# Reading the interface of a minibinder against a PapB family protein

The target is an Escherichia adhesin biosynthesis transcription regulatory protein of the PapB family, or possibly one domain of it: MFMKLDEHILRHTLSCYRCSVKLTAANICNEHFWLLIELSGVRSEKIIMSLKDYLVDGFSKKEACEKNGVSLSYFSVTLKKLSYINNISALLSEYYHGDF

The starting design is an 86-residue minibinder: GKKEVERIVRKQIREVKKLWRENPPVSAETRPEIALLLFILMDIIEIIKDPNSEEKEVRKGAGELQEDIEKMKKQVRKEKAEIAAQ

Modelled complex:
């Protein structure tokens, strides 16, 4: 019973997560990457470096994962987490027009 | 096989759902982190179901996610201790 409201919130957040625009290879700069990592709460050096190899330096997903010793599945879901954070950050930026 | 890995990940999903249902509820800062961890685990299930995925890779991913789950459990325990001290 107490889970019905929680399930609604969870389902809405899941929808936003699944609809986020996917980040792609070599498509963000170094400073952008580190901001996303800071917001994400991701702290494992291996996954962080693998994501950086892909998003900033343009290695393939496979190369980045092999180089850093992370699974492709963990890489894939963590990349999706960063993509979600990037999407909500882009939406939030609309509230900062000229304020800073 | 991959069916064993799926069983492991479904157990992980149950663990994370317990954190979502905590009483008293987790903080507003922690709640979206638990939701994202749950969604990540659901995505691993979909990867396991993909016939092209390899058992070794998804098993390693489940292990990596277990570390994230243990960190989340610690955070929730810390919050509960702080509330009890008030």
């Amino acid at each position: 019973m107490f889970m019905k409201l929680d399930e609604h919130i969870l389902r809405h957040t899941l929808s936003c997560y699944r609809c986020s625009v996917k980040l792609t290879a070599a498509n963000i700069c170094n400073e952008h990457f580190w901001l996303l990592i800071e917001l994400s709460g991701v702290r494992s050096e291996k996954i962080i470096m693998s994501l950086k190899d892909y998003l900033v330096d343009g290695f393939s997903k496979k190369e980045a994962c092999e180089k850093n010793g992370v699974s492709l599945s963990y890489f894939s879901v963590t990349l999706k987490k960063l993509s979600y954070i990037n999407n909500i950050s882009a939406l939030l930026s609309e509230y900062y027009h000229g304020d800073f | 096989g991959k069916k064993e890995v799926e069983r492991i990940v479904r157990k992980q999903i149950r663990e994370v759902k317990k954190l979502w249902r905590e009483n008293p509820p987790v903080s507003a800062e922690t709640r979206p982190e638990i939701a994202l961890l749950l969604f990540i685990l659901m995505d691993i299930i979909e990867i396991i179901k993909d016939p092209n995925s390899e058992e070794k890779e998804v098993r390693k991913g489940a292990g990596e996610l277990q570390e994230d789950i243990e960190k989340m459990k610690k955070q929730v325990r810390k919050e509960k201790a702080e509330i009890a001290a008030q």

The site is mostly helical. The binder's second helix lies against target Leu10, Thr13, Leu14 and Tyr17 and reaches Val77, Lys81 and Tyr84, while its third helix meets the target stretch from Gly69 to Tyr74. All structures and effects on binding here are a prediction model's estimates, presumably reasonable but not measured.

## 1. Glu64Phe

Binder Glu64, in the third helix, hydrogen-bonds to the side chain and backbone of target Ser71 and rests against Tyr74. What does Glu64Phe do?

The edit is predicted to be strongly deleterious, and no reliable bound arrangement emerges. Phenylalanine cannot make those hydrogen bonds, which probably anchor this helix. The starting design stays.

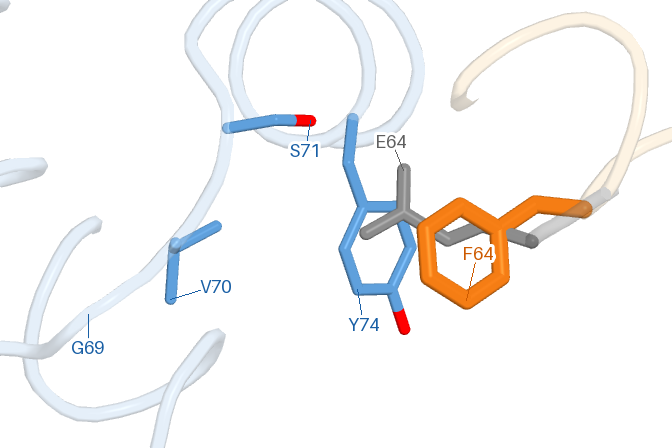
Glu64Phe, with the old side chain gray, the new one orange, and target Gly69, Val70, Ser71 and Tyr74 blue. These views use one predicted model apiece and draw its polar contacts as dashes; only those that persist from model to model count as bonds in the text.

## 2. Arg31Leu, Phe39Val and Leu65Glu

Binder Arg31 forms a salt bridge with target Asp6, binder Phe39 covers target Leu10, Thr13, Leu14 and Tyr17, and binder Leu65 touches target Tyr74. How do Arg31Leu, Phe39Val and Leu65Glu fare together?

They are predicted to be strongly deleterious, leaving the binder's placement uncertain. Removing a charge pair, shrinking a hydrophobic anchor and putting charge into a nonpolar contact could each contribute.

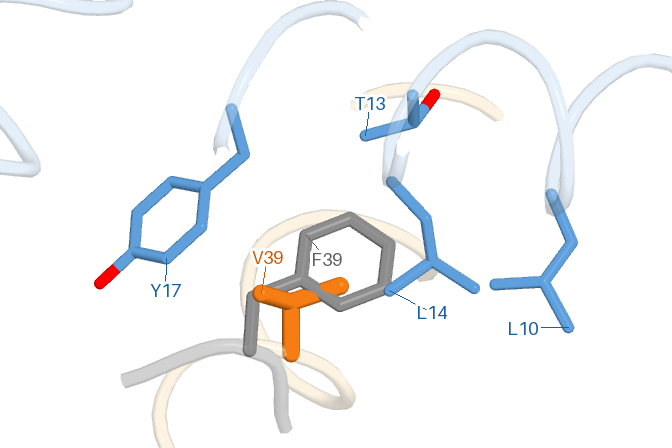
Phe39Val beside target Leu10, Thr13, Leu14 and Tyr17.

## 3. Pro32Phe and Glu57Asp

Binder Pro32, in the second helix, has no consistent target partner, while Glu57, in the third, hydrogen-bonds to target Leu72 and Ser73. What follows from Pro32Phe with Glu57Asp?

This variant is predicted to be beneficial and becomes the best design so far. Phe32 meets target Tyr84. The shorter Asp57 nestles against target Ser71 and Leu72, bonding to the backbone of Leu72 and Ser73 and to the Ser73 hydroxyl. The aromatic contact, the closer polar fit or both may explain the gain.

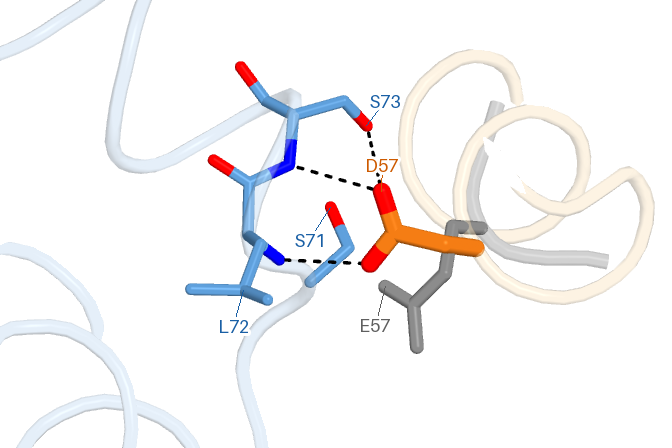
Glu57Asp with target Ser71, Leu72 and Ser73.

## 4. Ile40Phe and Val58Ser

In the binder's second helix, Ile40 sits against target Val77, and in its third, Val58 grazes target Ser73. What is the effect of Ile40Phe plus Val58Ser?

The pair is predicted to be strongly deleterious. Phe40 reaches target Tyr17, Val77 and Lys81, but binder Leu36 loses target Lys81 and Tyr84. The rigid ring may disturb neighboring packing, or Ser58, still grazing the target, may weaken its own helix.

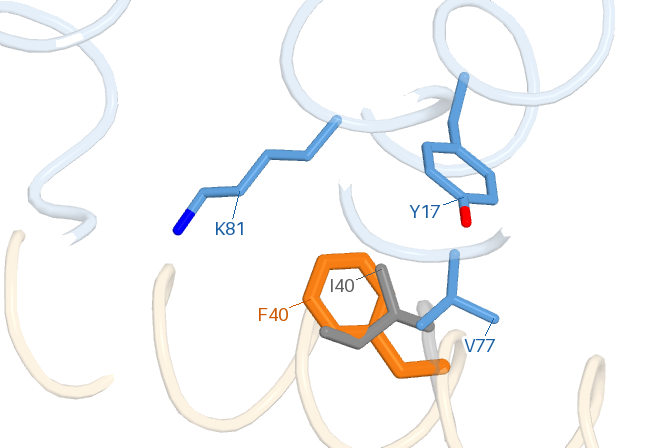
Ile40Phe among target Tyr17, Val77 and Lys81.

## 5. Glu64Ile

Binder Glu64 bonds to target Ser71 and leans on Tyr74. How does the aliphatic replacement Glu64Ile compare?

It is predicted to be strongly deleterious. Ile64 keeps the contact with target Tyr74 but loses the bonds to Ser71. Together with the phenylalanine result, this suggests that nonpolar contact cannot replace hydrogen bonding here.

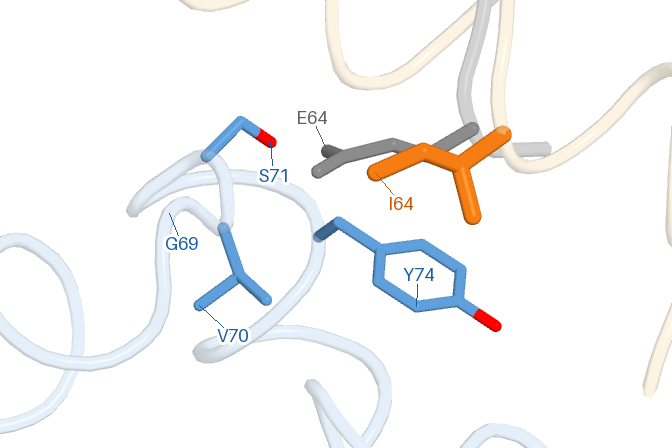
Glu64Ile near target Gly69, Val70, Ser71 and Tyr74.

## 6. Ala35Gly, Ile44Tyr and Ile47Ser

Along the binder's second helix, Ala35 brushes target Leu10, Ile44 contacts target Ser73 and Val77, and Ile47 contacts target Ser73. What happens with Ala35Gly, Ile44Tyr and Ile47Ser?

The combination is predicted to be deleterious. Gly35 and Tyr44 keep the same partners, but Ser47 leaves target Ser73 and only skims Val77. Binder Phe39 also loses target Tyr17. A more flexible helix, a bulky tyrosine or reduced packing could be responsible.

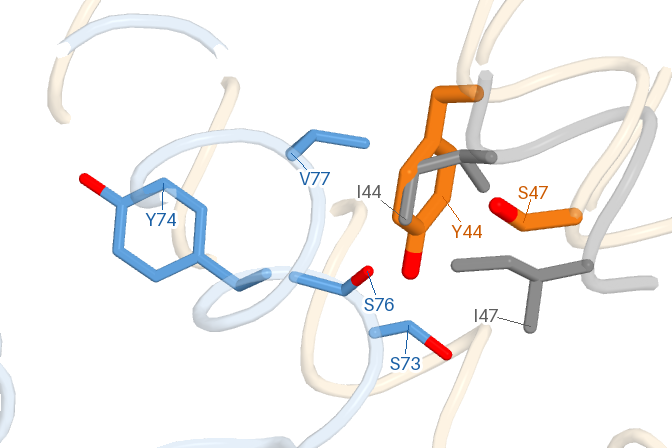
Ile44Tyr and Ile47Ser facing target Ser73, Tyr74, Ser76 and Val77.

## 7. Ile40Leu

Binder Ile40 touches target Val77. What comes of moving its branch point with Ile40Leu?

The change is predicted to be neutral and is not carried forward. Leu40 keeps target Val77 and adds Lys81, but these equally sized side chains apparently fill the space about equally well.

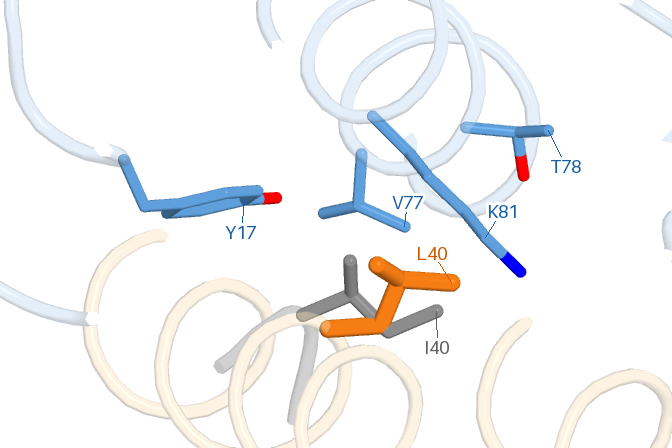
Ile40Leu with target Tyr17, Val77, Thr78 and Lys81.

## 8. Pro25Met

Binder Pro25 lies in a loop and makes no lasting contact with the target. What does Pro25Met bring?

This edit is predicted to be neutral, so proline stays. Met25 finds no steady partner either, which probably explains the indifference.

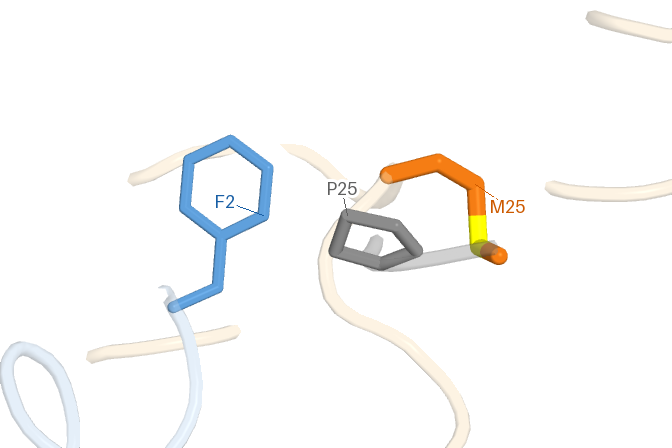
Pro25Met shown with target Phe2.

## 9. Asp43Lys, Ile44Glu and Asp68Glu

Binder Asp43 hydrogen-bonds to target Tyr17 and touches Val77, binder Ile44 contacts target Ser73 and Val77, and binder Asp68 hydrogen-bonds to target Tyr74. How does the design respond to Asp43Lys, Ile44Glu and Asp68Glu?

The variant is predicted to be strongly deleterious, with no dependable complex to inspect. Lys43 may be repelled by target Arg18 and Lys80, Glu44 may bury a charge, and Glu68 may be too long for its bond.

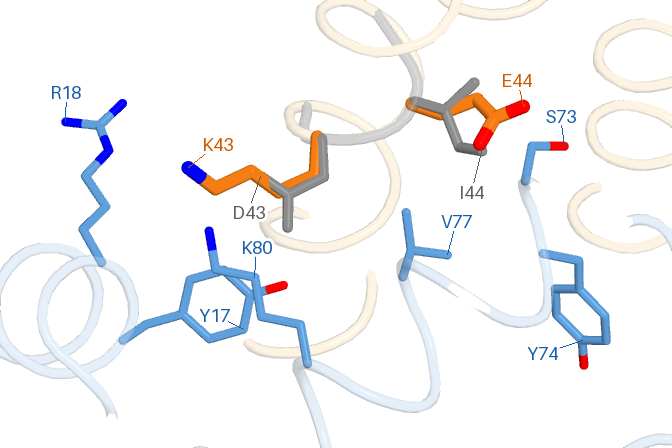
Asp43Lys and Ile44Glu, laid onto the earlier design's pose, near target Tyr17, Arg18, Ser73, Val77 and Lys80.

## 10. Pro25Ala and Asp43Tyr

Binder Pro25 has no regular partner, whereas Asp43 sits against target Tyr17 and Val77. Where do Pro25Ala and Asp43Tyr lead?

Together they are predicted to be strongly deleterious. Tyr43 contacts target Tyr17, Val77 and Lys80, while binder Phe39 loses target Leu10. Because position 25 tolerates methionine, Asp43Tyr is the likelier cause, perhaps through added bulk and lost negative charge near basic target residues.

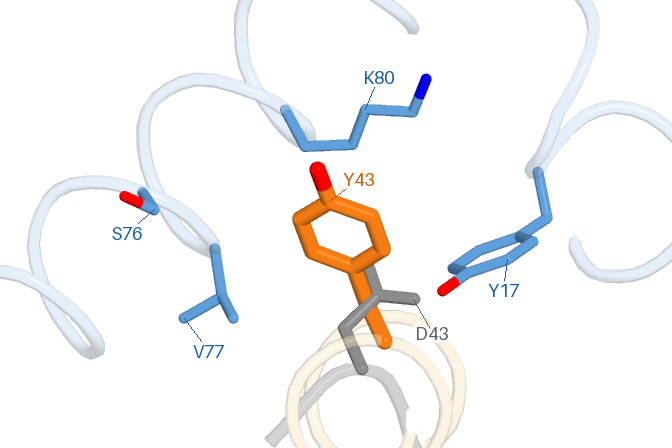
Asp43Tyr beside target Tyr17, Ser76, Val77 and Lys80.

## 11. Ile44Leu, Ile47Met and Lys71Arg

Binder Ile44 meets target Ser73 and Val77, binder Ile47 meets target Ser73, and binder Lys71 just reaches target Ser44. What results from Ile44Leu, Ile47Met and Lys71Arg?

The set is predicted to be neutral and is not kept. Leu44 loosens its contacts, Met47 adds target Ser76, and Arg71 only brushes target Arg43, Ser44 and Tyr74. Each edit preserves the chemical character of its position, which may be why little changes.

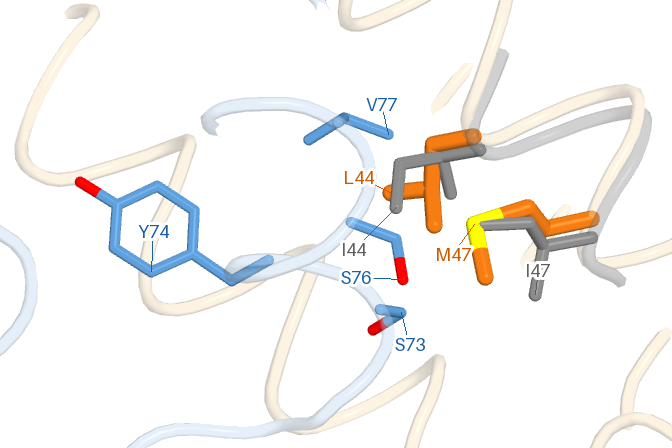
Ile47Met and Ile44Leu opposite target Ser73, Tyr74, Ser76 and Val77.

## 12. Ile44Tyr and Gly61Thr

Binder Ile44 rests on target Ser73 and Val77, and binder Gly61, in the third helix, lightly touches target Ser71, Ser73 and Tyr74. How do Ile44Tyr and Gly61Thr perform?

This pairing is predicted to be deleterious. Thr61 hydrogen-bonds to target Ser71 and the Tyr74 backbone, but binder Asp57 loses target Ser71, and binder Asp43 and Tyr44 lose target Val77. Extra bulk at either edited position may disturb the fit.

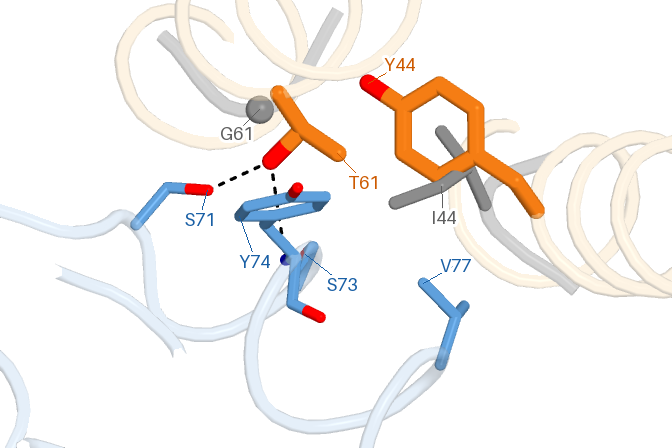
Gly61Thr and Ile44Tyr with target Ser71, Ser73, Tyr74 and Val77.

## 13. Ile40Met

Binder Ile40 has target Val77 as its partner. What difference does Ile40Met make?

The edit is predicted to be beneficial and joins the best design so far. Met40 spans target Val77, Thr78 and Lys81. Its flexible, unbranched chain probably reaches surface that isoleucine and leucine miss, without the rigid bulk of phenylalanine.

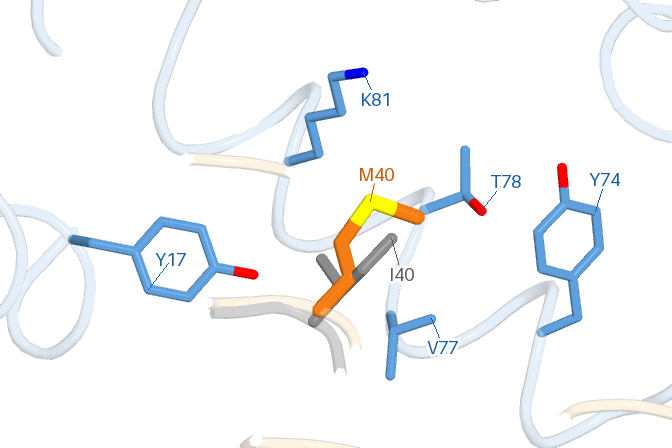
Ile40Met among target Tyr17, Tyr74, Val77, Thr78 and Lys81.

## 14. Glu29Arg

Binder Glu29, early in the second helix, has no stable target contact. What does the charge reversal Glu29Arg do?

It is predicted to be neutral, and glutamate remains. Arg29 hydrogen-bonds to the backbone of target Glu38, but such a peripheral bond may offer little over bonding to water.

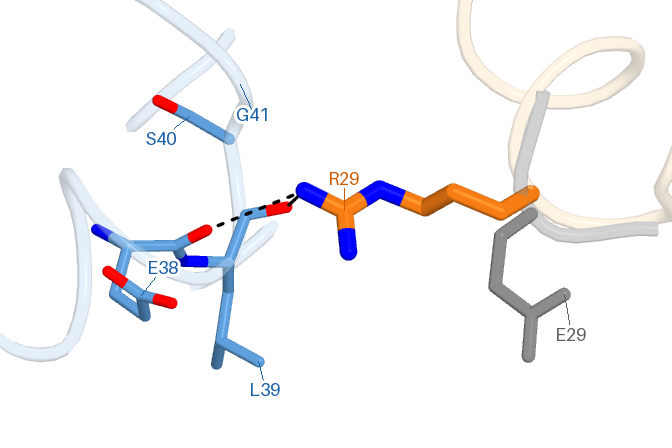
Glu29Arg near target Glu38, Leu39, Ser40 and Gly41.

## 15. Leu36Ala, Asp43Pro and Lys60Arg

Binder Leu36 nestles among target Tyr17, Lys81, Tyr84 and Ile85, binder Asp43 bonds to target Tyr17, and binder Lys60 bonds to the backbone of target Gly69. What follows from Leu36Ala, Asp43Pro and Lys60Arg?

These edits are predicted to be strongly deleterious as a group. Arg60 preserves lysine's contacts and Pro43 touches target Tyr17 and Val77, but Ala36 meets only target Gly41. Binder Phe32 loses target Tyr84, and binder Phe39 loses target Tyr17. Lost leucine packing or a proline-distorted helix may shift the binder.

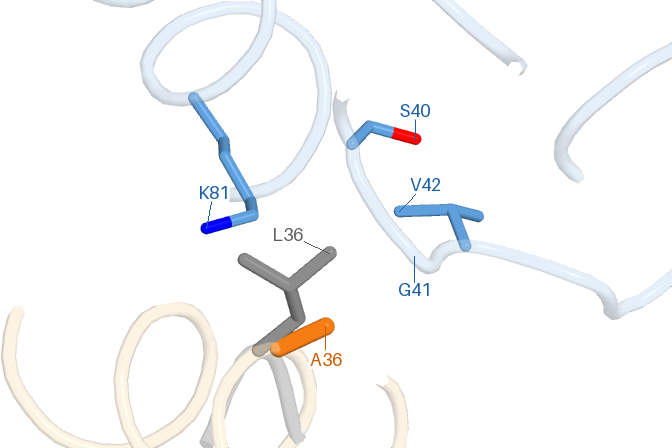
Leu36Ala, with the old binder laid onto the new pose, near target Ser40, Gly41, Val42 and Lys81.

## 16. Ala35Met, Ile44Leu and Lys71Glu

Binder Ala35 grazes target Leu10, binder Ile44 contacts target Ser73 and Val77, and binder Lys71 skims target Ser44. How do Ala35Met, Ile44Leu and Lys71Glu fare?

The variant is predicted to be beneficial, and all three edits are kept. Met35 lies across target Leu10 and Thr13, Leu44 touches its partners only lightly, and Glu71 has no steady contact. Binder Asp43 loses its hydrogen bond to target Tyr17. The added methionine packing is a plausible cause of the gain, though no variant isolates it.

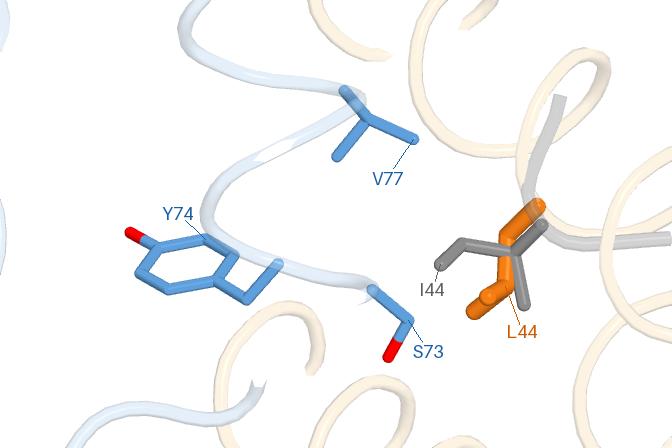
Ile44Leu beside target Ser73, Tyr74 and Val77.

## What this target wants from a binder

The overall best design carries Pro32Phe, Ala35Met, Ile40Met, Ile44Leu, Glu57Asp and Lys71Glu: GKKEVERIVRKQIREVKKLWRENPPVSAETRFEIMLLLFMLMDLIEIIKDPNSEEKDVRKGAGELQEDIEEMKKQVRKEKAEIAAQ

Together these edits are predicted to be strongly beneficial relative to the start, and the interface is modelled with confidence.

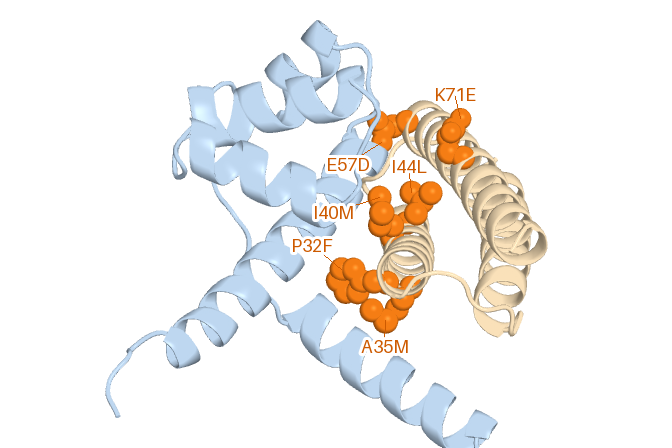
The whole final complex, with the target pale blue, the binder pale orange and side chains that differ from the start as orange spheres.

The predictions favor a broad hydrophobic face on the binder's second helix. Phe32, Met35, Leu36, Phe39 and Met40 cover the target surface formed by Leu10 to Tyr17 and Val77 to Ile85. Only flexible Met40 shows its benefit in isolation.

On the third helix, they favor polar side chains matched to target Gly69 through Tyr74. The evidence is clearest for binder Glu64, with Asp57, Lys60 and Asp68 completing the modelled network. Aspartate also appears preferred at binder position 43, although its hydrogen bond to target Tyr17 seems dispensable. Binder positions 25 and 29 tolerate the single edits tried.

The predictions argue against nonpolar residues at binder position 64. Less certainly, since these edits come in groups, they disfavor shrinking Leu36 or Phe39, enlarging Gly61, placing aromatic rings at 40, 43 or 44, and putting lysine or proline at 43.